# Mutational analysis of a minibinder against an HxlR family regulator

The target was a putative transcriptional regulator of the HxlR family from the TACK group.

Target sequence: MAKSNRAICLCPLEGVIDIISKKWALLIVNEIGNHGRIRYNDLMKEIQAISPKTLADTLKELVKYNLVKREAFNEIPPRVDYTLTKDGEELRKSIIPILQWALSKKGTVIAHCSCSI

Starting binder sequence: SRRALRRAERIFRRYAREFEEYGDKFDEETFALVYSNFYDQALEIAEELGDPALAERIRRRSEEIFAPSRSNRERREAARGLVRELLEEIERRQ

The two are predicted to dock like this:
Amino acid sequence: MAKSNRAICLCPLEGVIDIISKKWALLIVNEIGNHGRIRYNDLMKEIQAISPKTLADTLKELVKYNLVKREAFNEIPPRVDYTLTKDGEELRKSIIPILQWALSKKGTVIAHCSCSI
Amino acid sequence: SRRALRRAERIFRRYAREFEEYGDKFDEETFALVYSNFYDQALEIAEELGDPALAERIRRRSEEIFAPSRSNRERREAARGLVRELLEEIERRQ
Repeated sequence: MAKSNRAICLCPLEGVIDIISKKWALLIVNEIGNHGRIRYNDLMKEIQAISPKTLADTLKELVKYNLVKREAFNEIPPRVDYTLTKDGEELRKSIIPILQWALSKKGTVIAHCSCSI
Repeated sequence: SRRALRRAERIFRRYAREFEEYGDKFDEETFALVYSNFYDQALEIAEELGDPALAERIRRRSEEIFAPSRSNRERREAARGLVRELLEEIERRQ
């Protein structure tokens, strides 16, 4: 296999690494994708360990990277909904093999982590 | 019920702490999101307590807090006051 003999360049990941390495980023992308369209408050319910500020900050980054689309409504209090962009949905699908691999290692050194999240 | 009142106290105490500890660090967008989450839970508490007057008070105060004439600083201060009032009300009922 010709590609197996050459070093893989990580330059394409330099931008996305900044966001996907954040503790909550991929979980948030997955939860948005599971719902199609979800309000900030419902994301808070789905991701119980996250603080309100961390969720808000991470969503801002995901919007900045064009992985999530934000739609604000003039309500009281203001309502904000989130959906995945096309790039965000592609990212979500791309992490599934990694998640499946991690699940296959449950109970091993790789999947045996005492860290919450 | 007594269980609902204890849940109400835990939630309102958390948001009293949240608005006090991080309030000045919230930009306008972040404050609105955090307040919206408080608002939904406060209304759920009012429903669990069977207290429509409490629900109406929360709705009315929220309209005042987000009135177009208010600055983000004024909104944060008003939210802090509302949460403290609600917490004191729940504590008084126990």

All structures were predicted, and changes in binding were judged by a computed interface score rather than by experiment.

(1) The first trial combined L33P, N37T and F66P and was far inferior by the score to the starting design, which remained the parent sequence. In the parent, binder Leu33 lay against target Tyr40, Ala56 and Val80, binder Asn37 met target Asn41 and Met44, and binder Phe66 covered target Pro77 and Pro78. The variant could not be placed reliably on the target. Prolines probably disrupted helices 2 and 3, although no single mutation could be blamed.

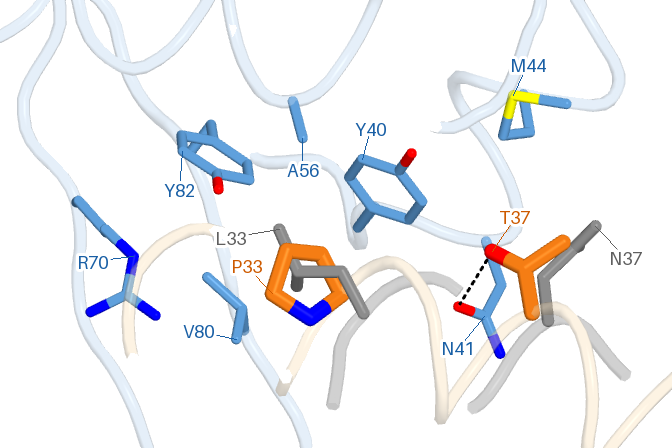
L33P and N37T beside target Tyr40, Asn41, Met44, Ala56 and Val80, with old side chains gray, new ones orange and target residues blue. The close-ups each come from a single predicted structure, whose polar contacts are dashed; a bond that most other predictions lack is treated as absent in the text.

(2) Y35L, in helix 2, was inferior by the score and was discarded. The tyrosine had rested on target Pro77, whereas leucine found no lasting partner. Binder Ser36 gained contact with target Pro78 but lost its backbone hydrogen bond to target Asn41, and binder Ala32 and Leu33 parted from target Pro78 and Ala56, respectively. A flat aromatic ring probably suited the proline better than a branched side chain did.

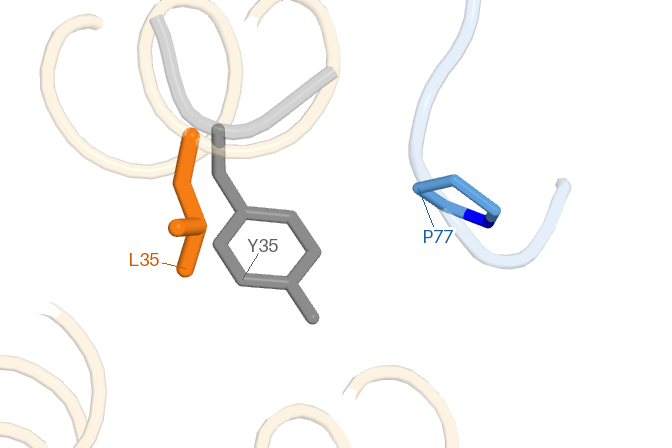
Y35L beside target Pro77.

(3) D40E, also in helix 2, proved superior by the score and entered the parent sequence. Aspartate had formed a salt bridge with target Arg39 and a hydrogen bond with target Asn41. Glutamate kept both, packed against that asparagine and added a salt bridge to target Lys45. Its extra methylene group apparently let one carboxylate reach both basic residues.

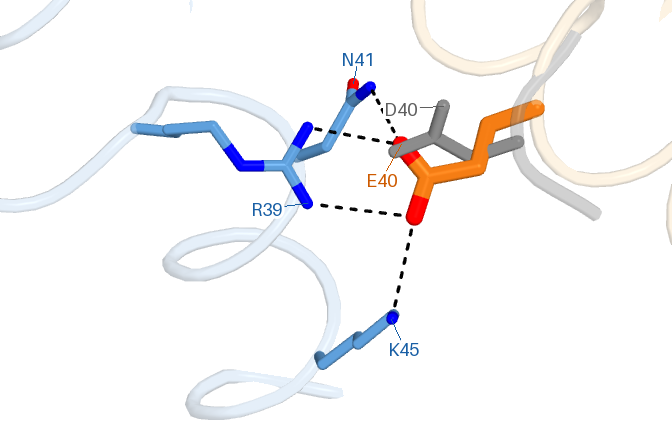
D40E with target Arg39, Asn41 and Lys45.

(4) E44M left the score essentially unchanged and was not retained. Binder Glu44, further along helix 2, only grazed target Lys45 in the parent, and methionine made no persistent contact, so there seemed little to lose or gain.

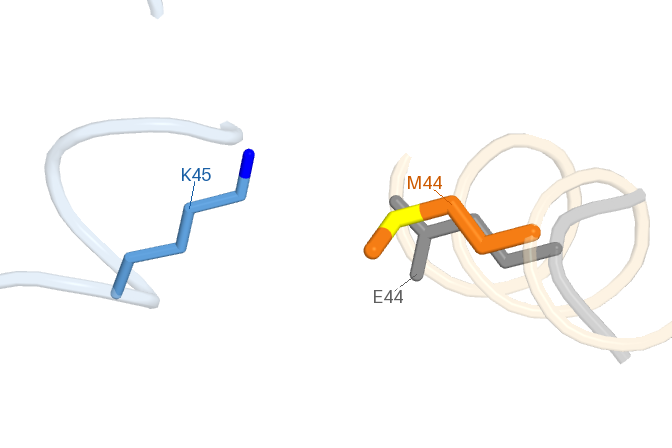
E44M near target Lys45.

(5) With Y39F, the design was comparable by the score to the parent sequence, which was kept. Either ring at this helix 2 position lay against target Pro77, and binder Ser36 also touched that proline in the variant. The hydroxyl group appeared dispensable.

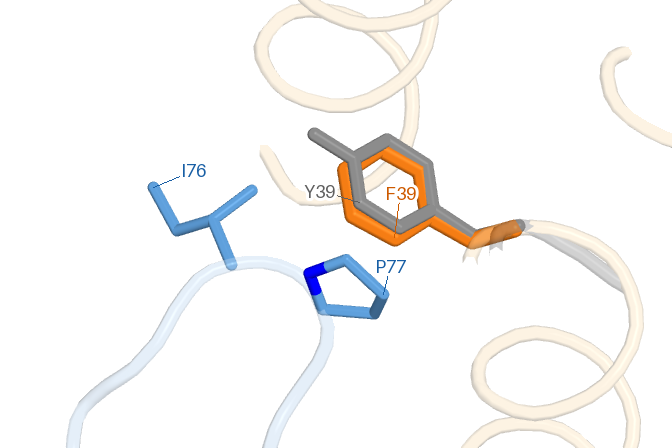
Y39F alongside target Ile76 and Pro77.

(6) L33I was far inferior by the score and was rejected. Isoleucine still met target Tyr40 and Val80 but no longer reached Ala56, and the salt bridge from binder Glu40 to target Lys45 disappeared. Since the two residues are hydrophobic isomers, shape was the likely cause: branching next to the backbone may have altered how helix 2 sat on the target.

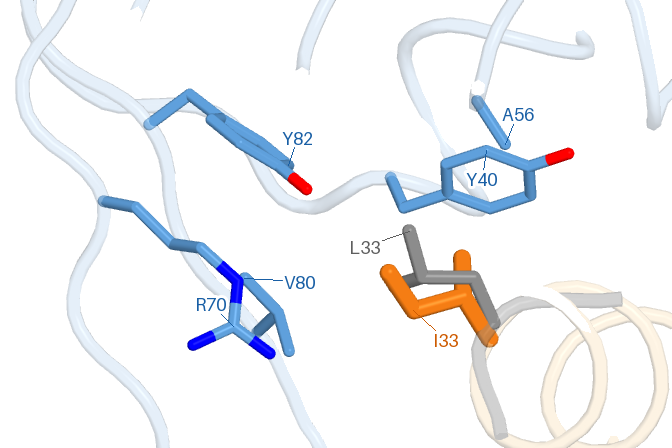
L33I among target Tyr40, Ala56, Arg70, Val80 and Tyr82.

(7) The score placed L33Q far below the parent sequence, which again stood. Glutamine preserved the packing with target Tyr40 and Val80 and formed a hydrogen bond to target Tyr82, but lost target Ala56, while binder Asn37 ceased to pack against target Asn41. The new bond presumably did not repay the cost of placing an amide in a largely nonpolar site.

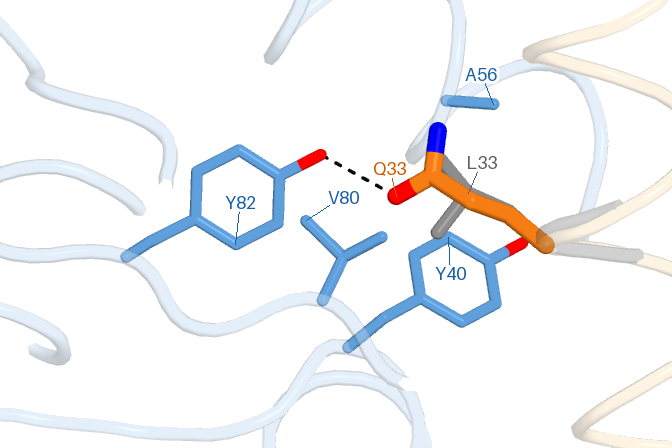
L33Q among target Tyr40, Ala56, Val80 and Tyr82.

(8) R14N, Y22I and L33E together were far inferior by the score, and none was kept. In helix 1, binder Arg14 had bonded to the backbone of target Ile50 and touched target Pro52, while binder Tyr22 lay against target Lys53; neither replacement held a contact. Binder Glu33 retained target Tyr40 and Val80, adding a salt bridge to target Arg70 and a hydrogen bond to target Tyr82. It lost target Ala56, which binder Thr30 now touched, and binder Ser36 and Asn37 lost hydrogen bonds to target Asn41. The losses apparently outweighed the new polar contacts, although the mutations' effects could not be separated.

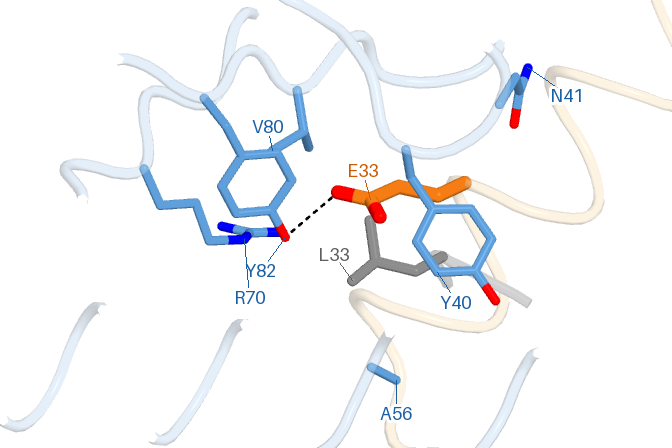
L33E with target Tyr40, Asn41, Ala56, Arg70, Val80 and Tyr82.

(9) T30V, early in helix 2, was superior by the score and was carried forward. Threonine had formed a hydrogen bond with target Lys60, whereas valine settled against target Ala56. Binder Ser36 meanwhile gave up a hydrogen bond to target Asn41 and gained contact with target Pro77. Exchanging a hydroxyl for a methyl group plausibly extended the nonpolar patch around binder Leu33, which may have been worth more than a bond to a flexible lysine.

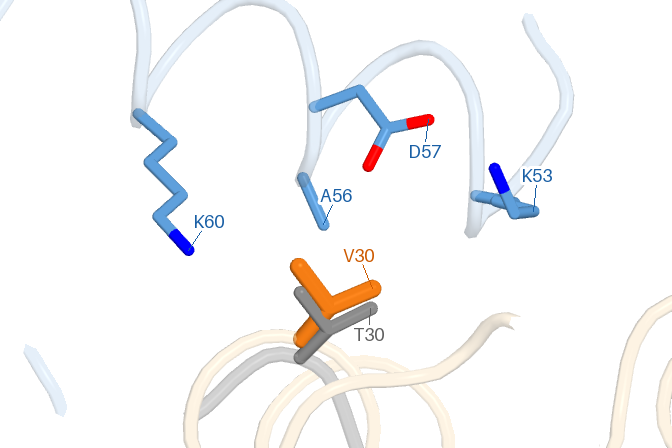
T30V near target Lys53, Ala56, Asp57 and Lys60.

(10) Combining Y15F, F26M and V83I gave a design that was superior by the score and became the parent sequence. Binder Phe15 in helix 1 and Met26 in the following loop met target Pro52 and Lys53, respectively, as their predecessors had. Binder position 83, in helix 4, had no stable target contact before or after. The only new interaction was a hydrogen bond from binder Glu18 to the backbone of target Lys53. Subtle repacking was possible, but the gain could not be assigned to any one mutation.

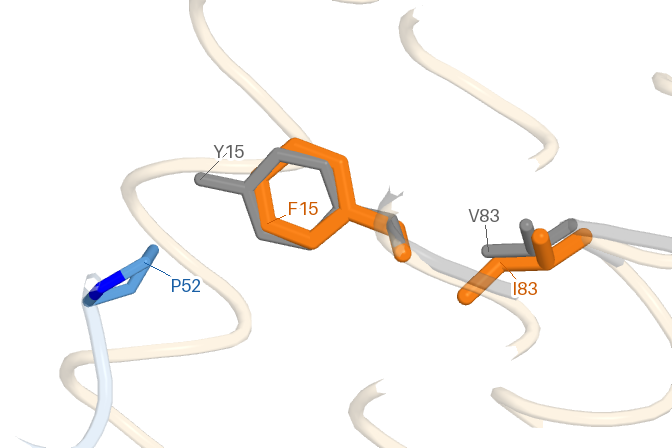
Y15F and V83I, shown with target Pro52.

(11) A variant carrying E18R, L33V and Y35E was far inferior by the score and was dropped. The original residues had supplied the bond to target Lys53, the packing against target Tyr40, Ala56 and Val80, and the ring on target Pro77, respectively. No dependable binding pose was predicted. Charge reversal, a shorter hydrophobic side chain and the loss of a ring could each have contributed.

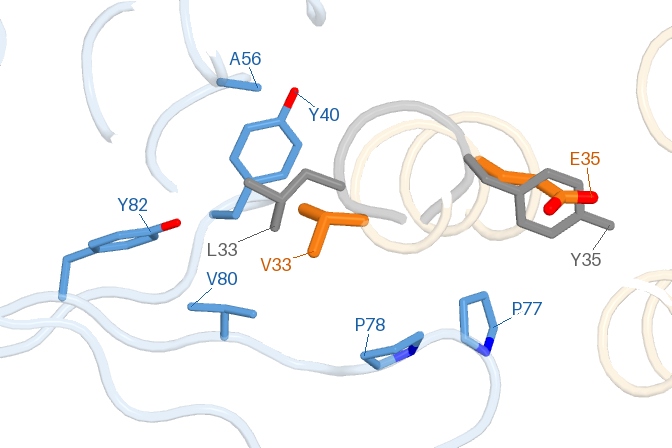
L33V and Y35E laid onto the parent's pose, with target Tyr40, Ala56, Pro77, Pro78, Val80 and Tyr82.

(12) Y35F scored about level with the parent sequence and was not adopted. Phenylalanine maintained the tyrosine's contact with target Pro77. Together with the earlier leucine result, this suggested that the ring mattered and the hydroxyl did not.

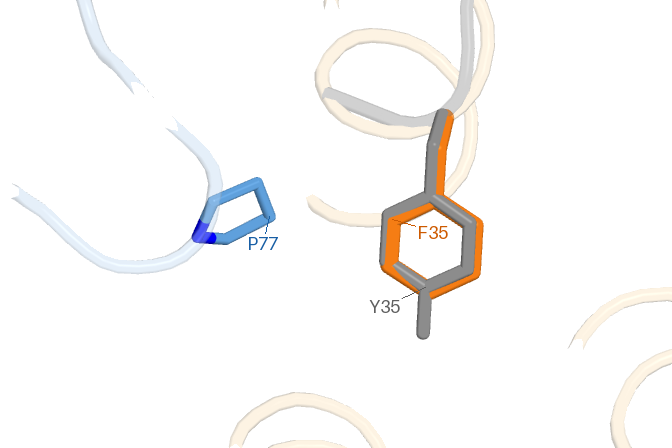
Y35F beside target Pro77.

(13) By the score, E18K in helix 1 was far inferior, and the parent sequence was retained. Lysine lay against target Pro52 instead of bonding to the backbone of target Lys53, and binder Asn37 lost contact with target Met44. Repulsion between the new positive charge and target Lys53 was a plausible cause.

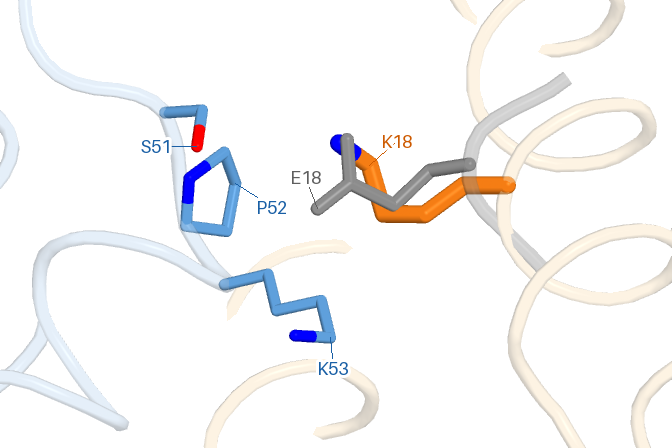
E18K near target Ser51, Pro52 and Lys53.

(14) E18M made no appreciable difference to the score and was not carried forward. Like lysine, methionine exchanged the backbone bond to target Lys53 for contact with target Pro52. That bond therefore seemed replaceable, which pointed to charge as the likelier problem with lysine.

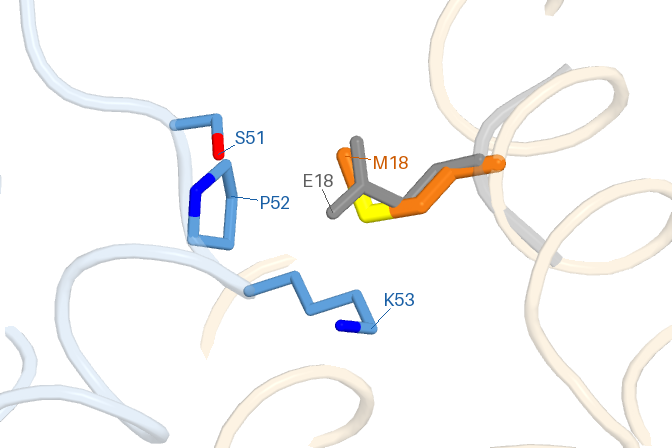
E18M near target Ser51, Pro52 and Lys53.

(15) E29Q, near the start of helix 2, was roughly equivalent by the score, leaving the parent sequence unchanged. Glutamine stayed against target Arg70 but could not form glutamate's salt bridge to it. The ion pair apparently added little, perhaps because water competed for both charges.

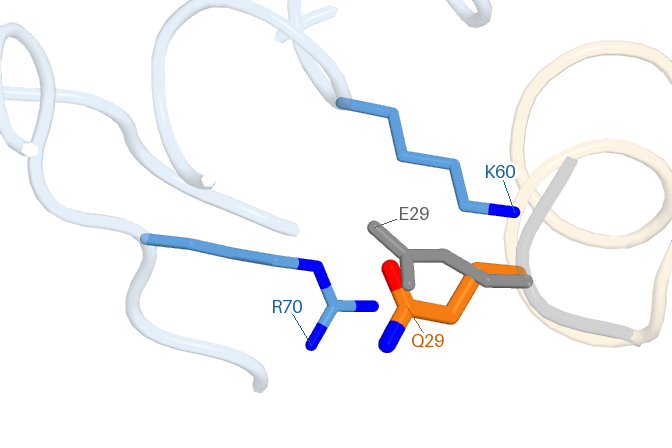
E29Q with target Lys60 and Arg70.

(16) F15L, Y22F and E29A were jointly far inferior by the score and were set aside. Binder Phe22 kept the contact with target Lys53, but binder Leu15 only brushed target Pro52, which binder Glu18 now touched. Binder Ala29 lost the salt bridge and most of the packing with target Arg70. Reduced coverage at binder positions 15 and 29 was a reasonable explanation, although none of the three mutations was tested alone.

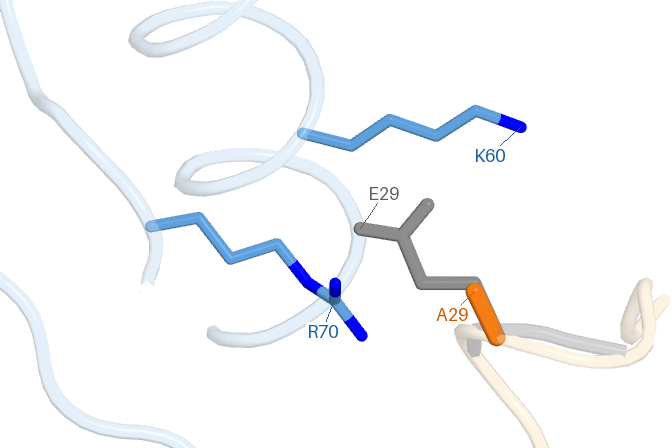
E29A with target Lys60 and Arg70.

The best design overall came from trial 10 and carried Y15F, F26M, T30V, D40E and V83I. It was far superior to the starting design by the score, and its interface was predicted with confidence.

Final binder sequence: SRRALRRAERIFRRFAREFEEYGDKMDEEVFALVYSNFYEQALEIAEELGDPALAERIRRRSEEIFAPSRSNRERREAARGLIRELLEEIERRQ

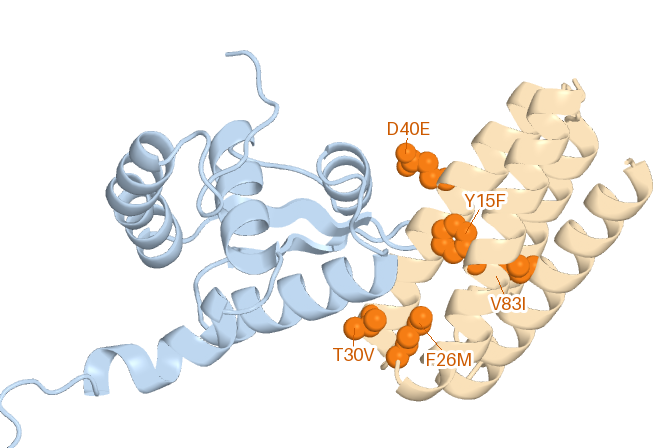
The final complex, with the target pale blue, the binder pale orange and side chains that differ from the start as orange spheres.

Taken together, the predictions favored an interface carried by binder helix 2. Leucine was preferred at position 33, against target Tyr40, Ala56 and Val80, with valine at position 30 adding nonpolar contact to target Ala56. Binder position 40 favored an acid long enough to reach target Arg39 and Lys45, while binder Ser36 and Asn37 bonded to target Asn41. Aromatic rings at binder positions 35, 39 and 66 covered the target loop from Ile76 to Pro78, and either tyrosine or phenylalanine served at the first two. Binder Phe15, Tyr22, Met26 and Val34 provided packing around target Pro52 and Lys53, and glutamate or glutamine at binder position 29 suited target Arg70.

The predictions disfavored β-branched or polar replacements for binder Leu33, loss of the ring at position 35 and a positive charge at position 18. On the weaker evidence of combined mutations, they also argued against prolines in the contacting helices and smaller side chains at binder positions 15 and 29.